Interviewer: A leucine on a helix of the target, a bacterial ribosome-associated protein, lies against several side chains of our nanobody. The target reads: MSEAEERPNEGETIQLDKFLKLADLAESGGAAKHLVRSGAIRVNGEVETRRGRKLKHGDVVNVNGEDFVIETTPDTGEADEEAPES

The starting nanobody reads: QVQLQESGGGLVQSGGSLRLSCAASRNLGSSYKMGWYRQAPGNQRELVASIDNYGFIVYVDSVKGRFTISRDIAENTVYLQMNSLNPEDTAVYYCKGSDLSGDYSDDYWGKGTQVTVSS

Predicted complex (target, then binder):
């Protein structure tokens, strides 16, 4: 089983609160959690209040009326290998 | 104690391209990001693009499809390829590196490089 997904592709995700830190929209995990729970964040046009919401390549996050696009570094066309949790 | 050195700015005509580079004086560790910000006269500094150590990338929507962030891990360097430039892209572009290993980021900024797009 593969661990430590170092080169993300279509199957790789980043949690919303970690994205907010990546984009400098929150200074800390606590600030990110608060911002998400406030209802100020939309993902692909819909309000999202779960800080653990998983974002994938091509997702659009709206914060304060401004859109940010998630991308991953290119990969070599791997098949979906994650063991999804339902 | 991280120094960031930017290069590649300059004057370019509308529709042109520039490639910015930012070299960090050392690796930022196992949990970090590097990215580009810009500040036009009269505006606050805004994120353009950022990439983390896992390869996740964010762009502000206004540059999507025109700008591409990339990095060379071995050289501790990030790049911003800027295509289809228009006068609204005129700004000072700043490289930023952040150590994300703690609850709060430790941030390092470059001195900035001017990009001027003439019509």
């Amino acid at each position: 089983m593969s661990e430590a997904e170092e080169r993300p592709n279509e199957g790789e995700t980043i949690q919303l609160d970690k994205f907010l830190k990546l984009a400098d929209l929150a200074e800390s995990g606590g600030a990110a959690k608060h911002l998400v729970r406030s209802g100020a964040i939309r993902v692909n046009g819909e309000v999202e209040t779960r800080r653990g919401r998983k974002l994938k390549h091509g997702d659009v996050v709206n914060v304060n009326g401004e859109d940010f696009v998630i991308e991953t570094t290119p990969d070599t066309g791997e098949a979906d290998e994650e063991a999804p949790e339902s | 104690q991280v120094q960031l050195q930017e290069s590649g700015g300059g004057l370019v005509q509308s529709g042109g391209s520039l490639r910015l580079s930012c070299a960090a004086s050392r690796n930022l560790g196992s949990s970090y990001k590097m990215g580009w910000y810009r500040q036009a006269p009269g505006n606050q500094r805004e994120l353009v693009a950022s990439i983390d150590n896992y390869g996740f990338i964010v762009y502000v929507d206004s540059v999507k499809g025109r700008f591409t962030i990339s990095r060379d891990i071995a050289e501790n360097t990030v790049y911003l390829q800027m295509n289809s430039l228009n006068p609204e892209d005129t700004a000072v572009y700043y490289c930023k590196g952040s150590d994300l290993s703690g609850d709060y980021s430790d941030d390092y900024w470059g001195k900035g490089t001017q990009v001027t797009v003439s019509s």

Designer: That is the target's Leu22, numbering each chain sequentially without an antibody scheme. Every structure and change in binding here is computed, not measured. Replacements are in the nanobody, and the residues they touch are the target's. Each design builds on the reference, the best so far, and is dropped unless it improves on it.

Interviewer: In CDR2, Ser50 touches Leu22 and hydrogen-bonds to its backbone, while Asp52 grazes Ile14 and Leu22. Is the interaction likely to be reinforced by Ser50→Pro/Asp52→Asn?

Designer: Yes, likely reinforced, and this becomes the reference. The pose shifts and the hydrogen bond goes, but both new residues rest on Leu22. A nonpolar ring and an uncharged amide may suit that greasy neighbor better.

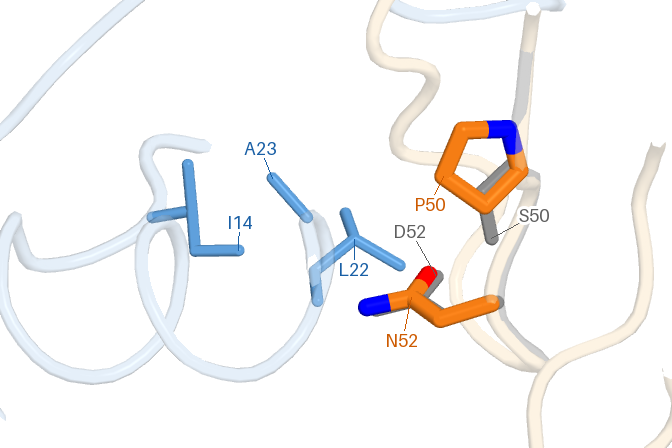
Ser50→Pro/Asp52→Asn near the target's Ile14, Leu22 and Ala23, with old side chains gray, new ones orange and target residues blue. Throughout, dashed lines are the polar contacts of just the one model drawn; the discussion ignores those that don't recur across predictions.

Interviewer: Lys33 in CDR1 salt-bridges Asp24, bonds to the Lys21 and Leu22 backbone, and touches Leu22, as does Pro50. Val58 covers Phe19, Leu22, Ala23 and Phe68. Is Lys33→Gln/Pro50→Ile/Val58→Ala an upgrade or a downgrade?

Designer: A predicted downgrade. In a shifted pose, Ile50 reaches Phe19, but Gln33 loses lysine's polar contacts and Ala58 keeps only Phe19. Lost charge pairing and thinner hydrophobic cover could both contribute.

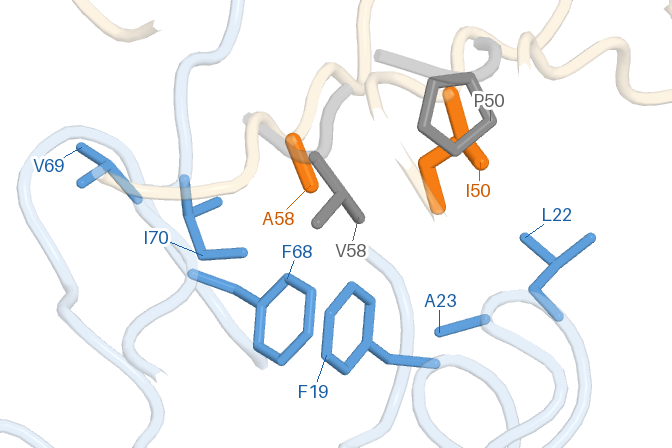
Pro50→Ile/Val58→Ala beside the target's Phe19, Leu22, Ala23 and Phe68.

Interviewer: Ile51 skims Leu22 and Thr73; Tyr59 pairs backbones with Val69 and leans on Glu71. Does Ile51→Gly/Tyr59→Lys leave binding better or worse?

Designer: Far worse in the model, with no reliable placement on the target. Isoleucine here usually fills the nanobody's core, so glycine may loosen the strand supporting the interface.

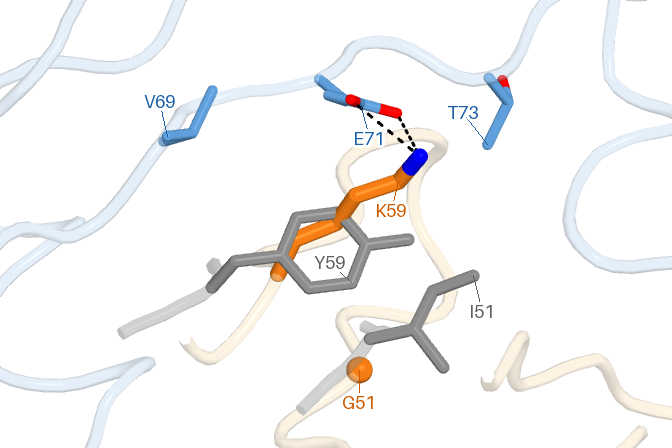
Ile51→Gly/Tyr59→Lys near the target's Val69, Glu71 and Thr73.

Interviewer: Asn53 has no lasting contact, and Gly55 pairs backbones with Thr73. Predict the consequence of Asn53→Arg/Gly55→Ala.

Designer: Probably much weaker engagement. Ala55 keeps the bond and even settles against Thr73, while Arg53 finds no partner, so contacts don't explain it. The turn may need glycine's flexibility.

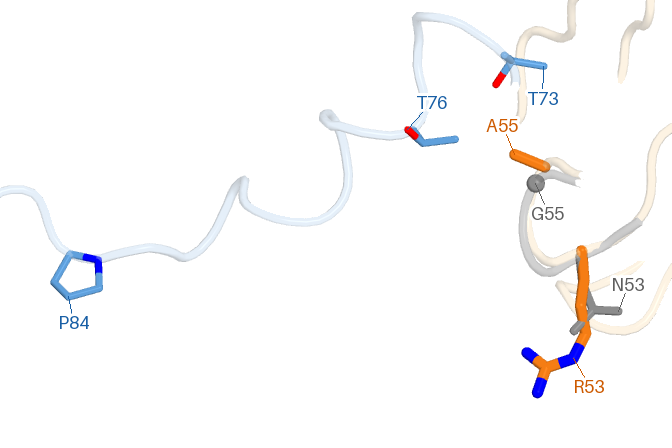
Asn53→Arg/Gly55→Ala near the target's Thr73 and Thr76.

Interviewer: Asn52 meets Leu22, and Phe56 lies across Glu12, Thr13, Ile14 and Thr72. Would Asn52→Tyr/Phe56→His reinforce the interaction?

Designer: No, likely badly undermined, with no dependable pose. Tyrosine may crowd Leu22, and the smaller, polar histidine may cover Ile14 poorly.

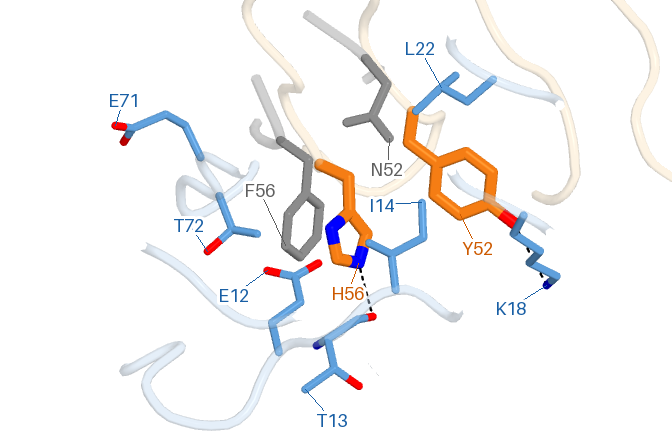
Asn52→Tyr/Phe56→His by the target's Glu12, Ile14, Leu22 and Thr72.

Interviewer: Take Ser31→Gly/Phe56→Asp/Ile57→Val. Ser31 is free, Phe56 occupies that patch, and Ile57 pairs backbones with Glu71 while touching it and Thr73. Upgrade or downgrade?

Designer: A computed downgrade. The pose moves, Asp56 retains only Thr72, and Val57 only its backbone bond. A carboxylate seems ill-suited between hydrophobic Ile14 and acidic Glu12.

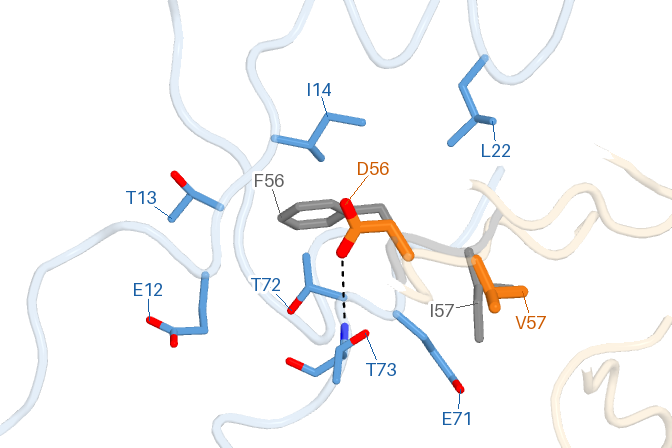
Phe56→Asp/Ile57→Val by the target's Glu12, Ile14, Glu71 and Thr72.

Interviewer: In the target's tail, Gly29 brushes Ala83 and Ser30 rests on Glu85; Asn53 is unengaged. Tell me whether Gly29→His/Ser30→Asp/Asn53→Gln binds better or worse.

Designer: Better, by prediction, and it becomes the reference. None of the new residues holds a steady contact, so the gain has no direct explanation.

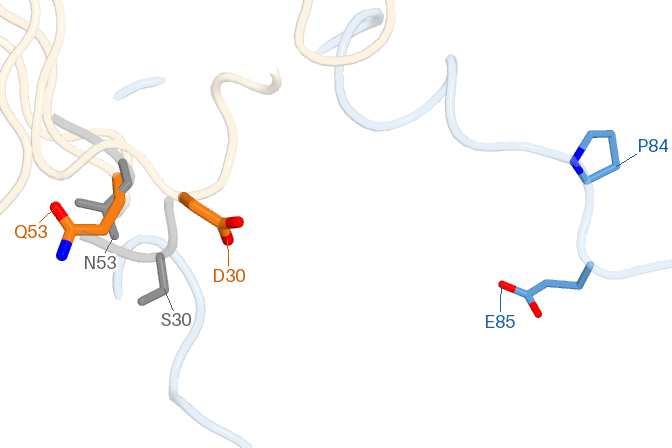
Ser30→Asp/Asn53→Gln with the target's Pro84 and Glu85.

Interviewer: Ser105 and Asp106 in CDR3 have no regular partners. What do you predict for Ser105→Met/Asp106→Glu?

Designer: Probably no change in engagement, so the reference stays. Neither longer side chain takes hold of the target.

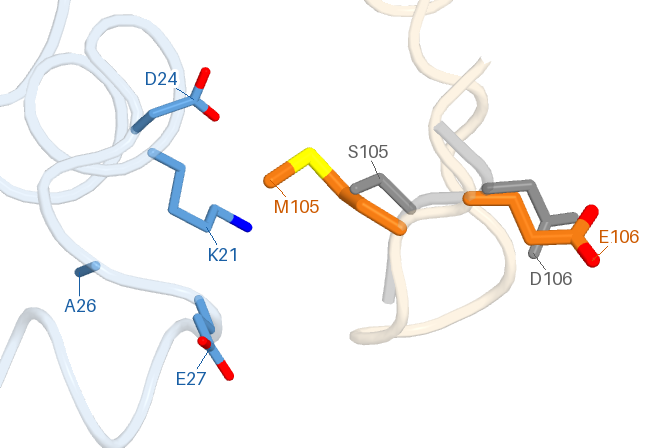
Ser105→Met/Asp106→Glu near the target's Lys21, Asp24 and Glu27.

Interviewer: Ser31 is still free, and Asp103 in CDR3 just reaches Glu27. Is Ser31→Asn/Asp103→Tyr likely to reinforce binding?

Designer: Yes, likely reinforced, and both replacements join the reference. Neither makes a lasting contact. Removing a negative charge near Glu27 may ease repulsion from this acidic target, though that replacement isn't tested alone.

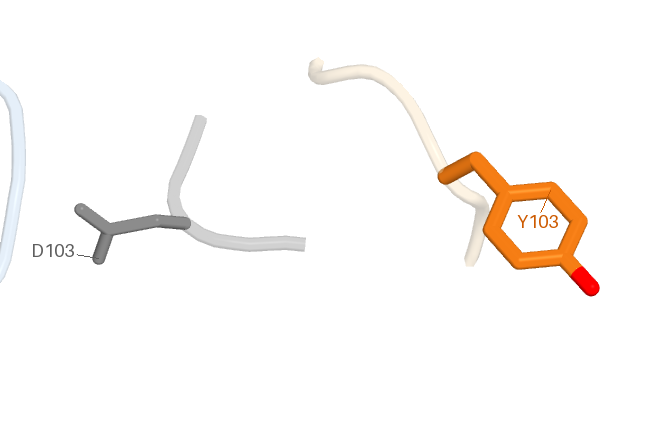
Asp103→Tyr, with no target residue close enough to draw.

Interviewer: Leu28 in CDR1 lacks a partner; Lys33 holds Asp24, Leu22 and the Lys21 backbone. Is Leu28→Trp/Lys33→Val an upgrade or a downgrade?

Designer: A large predicted downgrade. Val33 keeps only Leu22, and the nanobody's Tyr54 lets go of Gly77 and Ala79. Valine has no charged amine to offer Asp24, which plausibly matters.

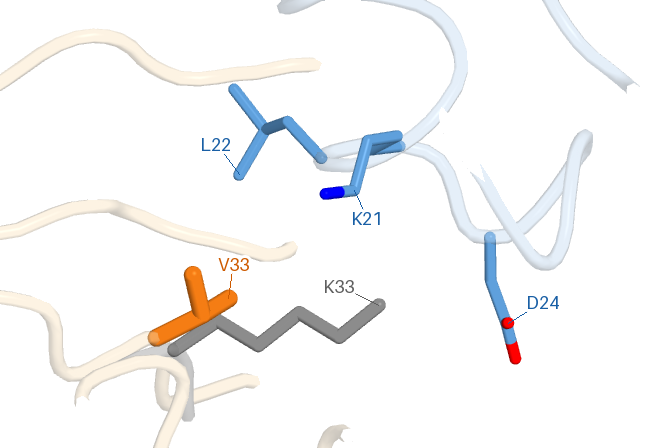
Lys33→Val beside the target's Lys21, Leu22 and Asp24.

Interviewer: Gln53 skims Glu78, Ala79 and Asp80. Tyr54 pairs backbones with Gly77 and lies against it and Ala79, while Ser105 is free. Better or worse with Gln53→Asn/Tyr54→Asp/Ser105→Met?

Designer: Far worse, as modelled. Positions 53 and 54 disengage, and the nanobody's Gly55 and Phe56 lose Thr76. Aspartate offers no broad ring and may be repelled by the acidic tail.

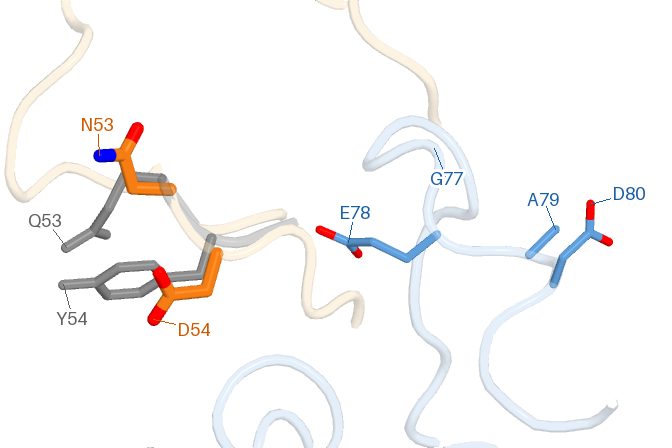
Gln53→Asn/Tyr54→Asp near the target's Gly77, Glu78, Ala79 and Asp80.

Interviewer: Predict the effect of Asp30→Pro/Tyr54→Phe, where Asp30 has no partner and Tyr54 holds Gly77 and Ala79.

Designer: Probably much weaker engagement. Phe54 loses both, and Thr76 slips away too, so a ring alone may not suffice. The lost bond used tyrosine's backbone, so any role for its hydroxyl is unclear, and Pro30 could distort CDR1.

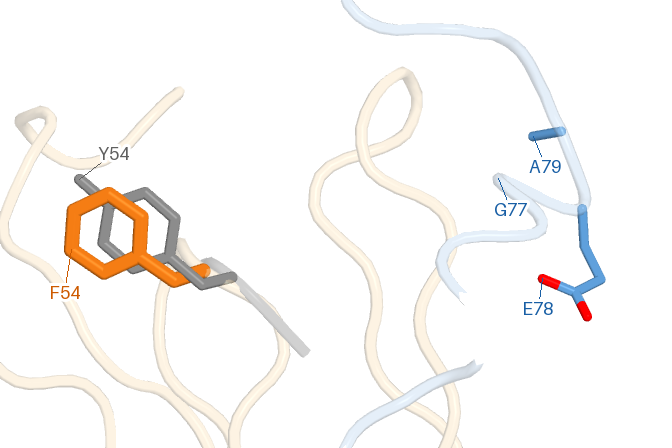
Tyr54→Phe near the target's Gly77, Glu78 and Ala79.

Interviewer: With Lys33 bridging to Asp24 and Gln53 skimming the tail, is Lys33→Ala/Gln53→Asn likely to reinforce the interaction?

Designer: No, likely severely undermined. Ala33 scarcely reaches Leu22, and the nanobody's Tyr37 also loses its hydrogen bond to Asp24. Bonds to Thr76 and Gly77 go too. Lysine may help organize the contacts around it.

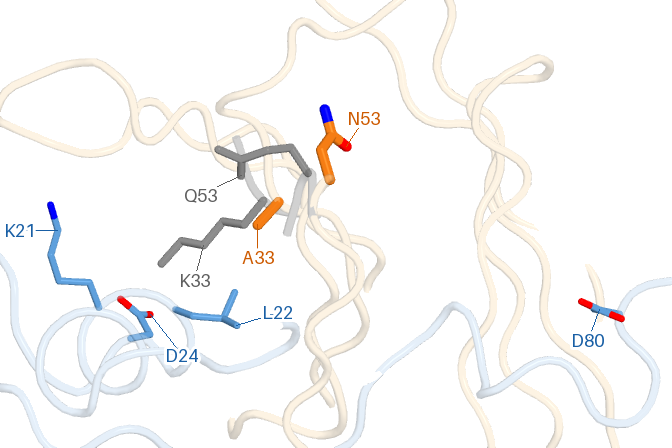
Lys33→Ala/Gln53→Asn with the target's Lys21, Leu22, Asp24 and Asp80.

Interviewer: And Lys33→Ala/Gln53→Asn/Ser105→Met, which also changes that free CDR3 serine: upgrade or downgrade?

Designer: A steep predicted downgrade. Met105 lands on Lys21 in a shifted pose, but that apparently cannot make up for the missing salt bridge and loosened tail.

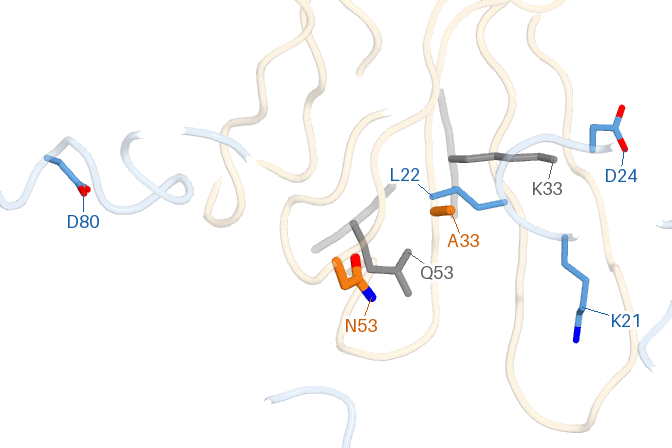
Lys33→Ala/Gln53→Asn in this design, near the target's Lys21, Leu22, Asp24 and Asp80.

Interviewer: Leu28 is unengaged, and Phe56 now touches Thr76 as well as its earlier patch. Does Leu28→Phe/Phe56→Met bind better or worse?

Designer: Far worse, the prediction says. Met56 keeps the patch except Thr76, while the nanobody's Asn52 and Tyr54 lose contacts. A flexible chain may brace CDR2 less well than a ring, though Phe28 could contribute.

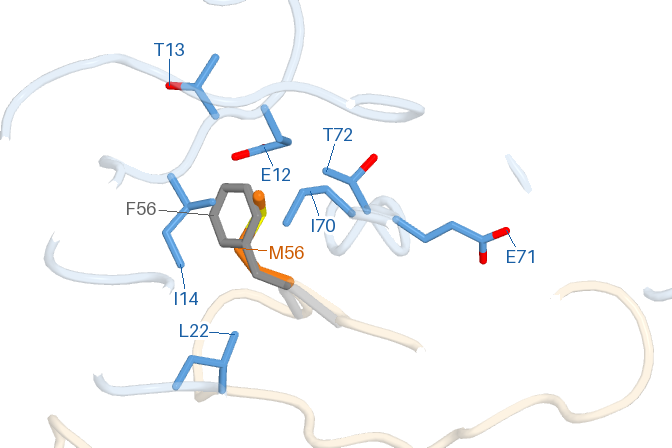
Phe56→Met among the target's Glu12, Thr13, Ile14 and Thr72.

Interviewer: Predict the consequence of Leu28→Ser/Asn52→Arg, given that only Asn52 touches the target, at Leu22.

Designer: Probably much weaker engagement, and no trustworthy pose emerges. Like tyrosine, arginine may be too bulky beside Leu22.

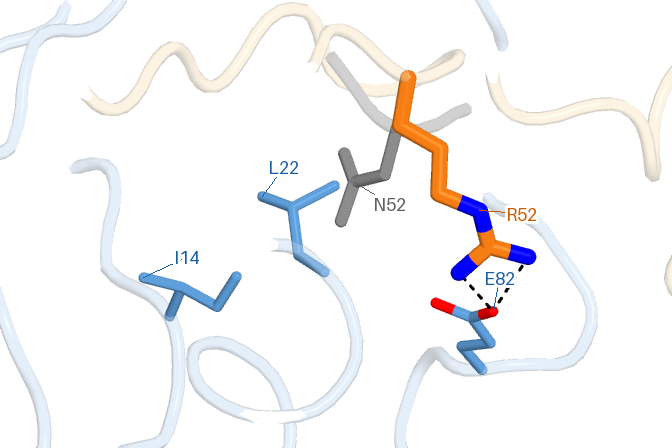
Asn52→Arg near the target's Ile14 and Leu22.

Interviewer: His29 has no partner, and Phe56 spans the patch around Ile14. Would His29→Gly/Phe56→Arg reinforce the interaction?

Designer: No, likely greatly undermined. Arg56 bonds to the Thr13 backbone and keeps Ile14 and Thr72, but loses Glu12 and Thr76. The nanobody's Asn52 and Tyr54 slip again. A flat hydrophobic face seems more useful here than a positive charge.

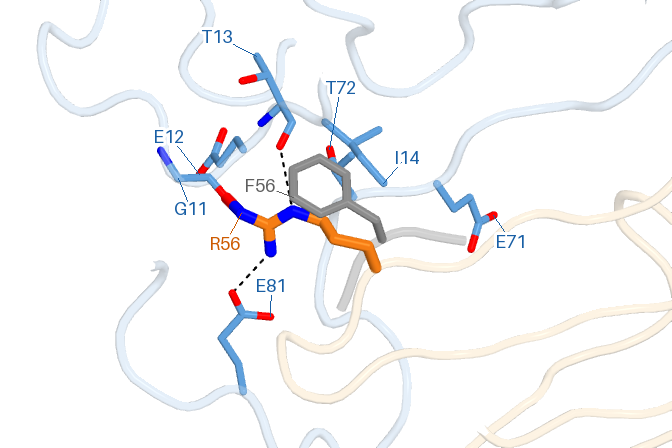
His29→Gly/Phe56→Arg, showing position 56 by the target's Glu12, Thr13, Ile14 and Thr72.

Interviewer: Which design is best overall?

Designer: The one carrying Gly29→His/Ser30→Asp/Ser31→Asn/Ser50→Pro/Asp52→Asn/Asn53→Gln/Asp103→Tyr. It is predicted to bind far better than the start, with a confidently modelled interface: QVQLQESGGGLVQSGGSLRLSCAASRNLHDNYKMGWYRQAPGNQRELVAPINQYGFIVYVDSVKGRFTISRDIAENTVYLQMNSLNPEDTAVYYCKGSDLSGYYSDDYWGKGTQVTVSS

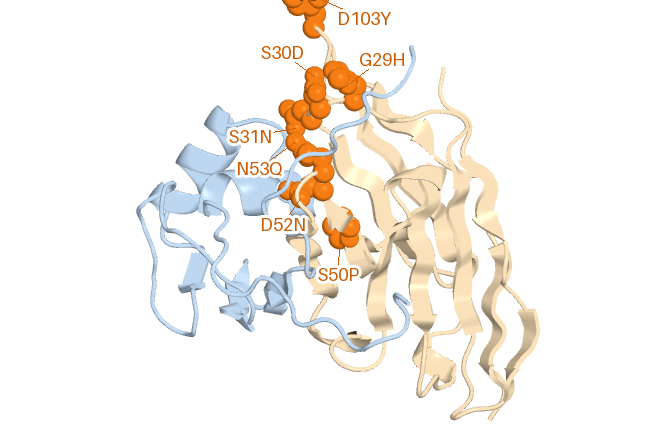
The final complex, target pale blue and nanobody pale orange, with changed side chains as orange spheres.

Interviewer: What does this target want from a binder?

Designer: The predictions favor compact side chains around the target's Leu22: the nanobody's Pro50 and Asn52, with hydrophobic Val58 and Leu47 covering Ala23 and Phe68. They favor positive charge at the target's Asp24, from Lys33 and Lys96, assisted by Tyr37. The nanobody's Ile57, Tyr59 and Asp61 pair backbones with the target strand from Asp67 to Glu71. Phe56 supplies a hydrophobic ring over the target's Ile14, while Tyr54 and Gly55 hold its tail.

They disfavor removing Lys33, enlarging positions 52 or 55, placing glycine at 51, or replacing Tyr54 or Phe56. Because replacements always come in groups, each of those preferences remains an inference.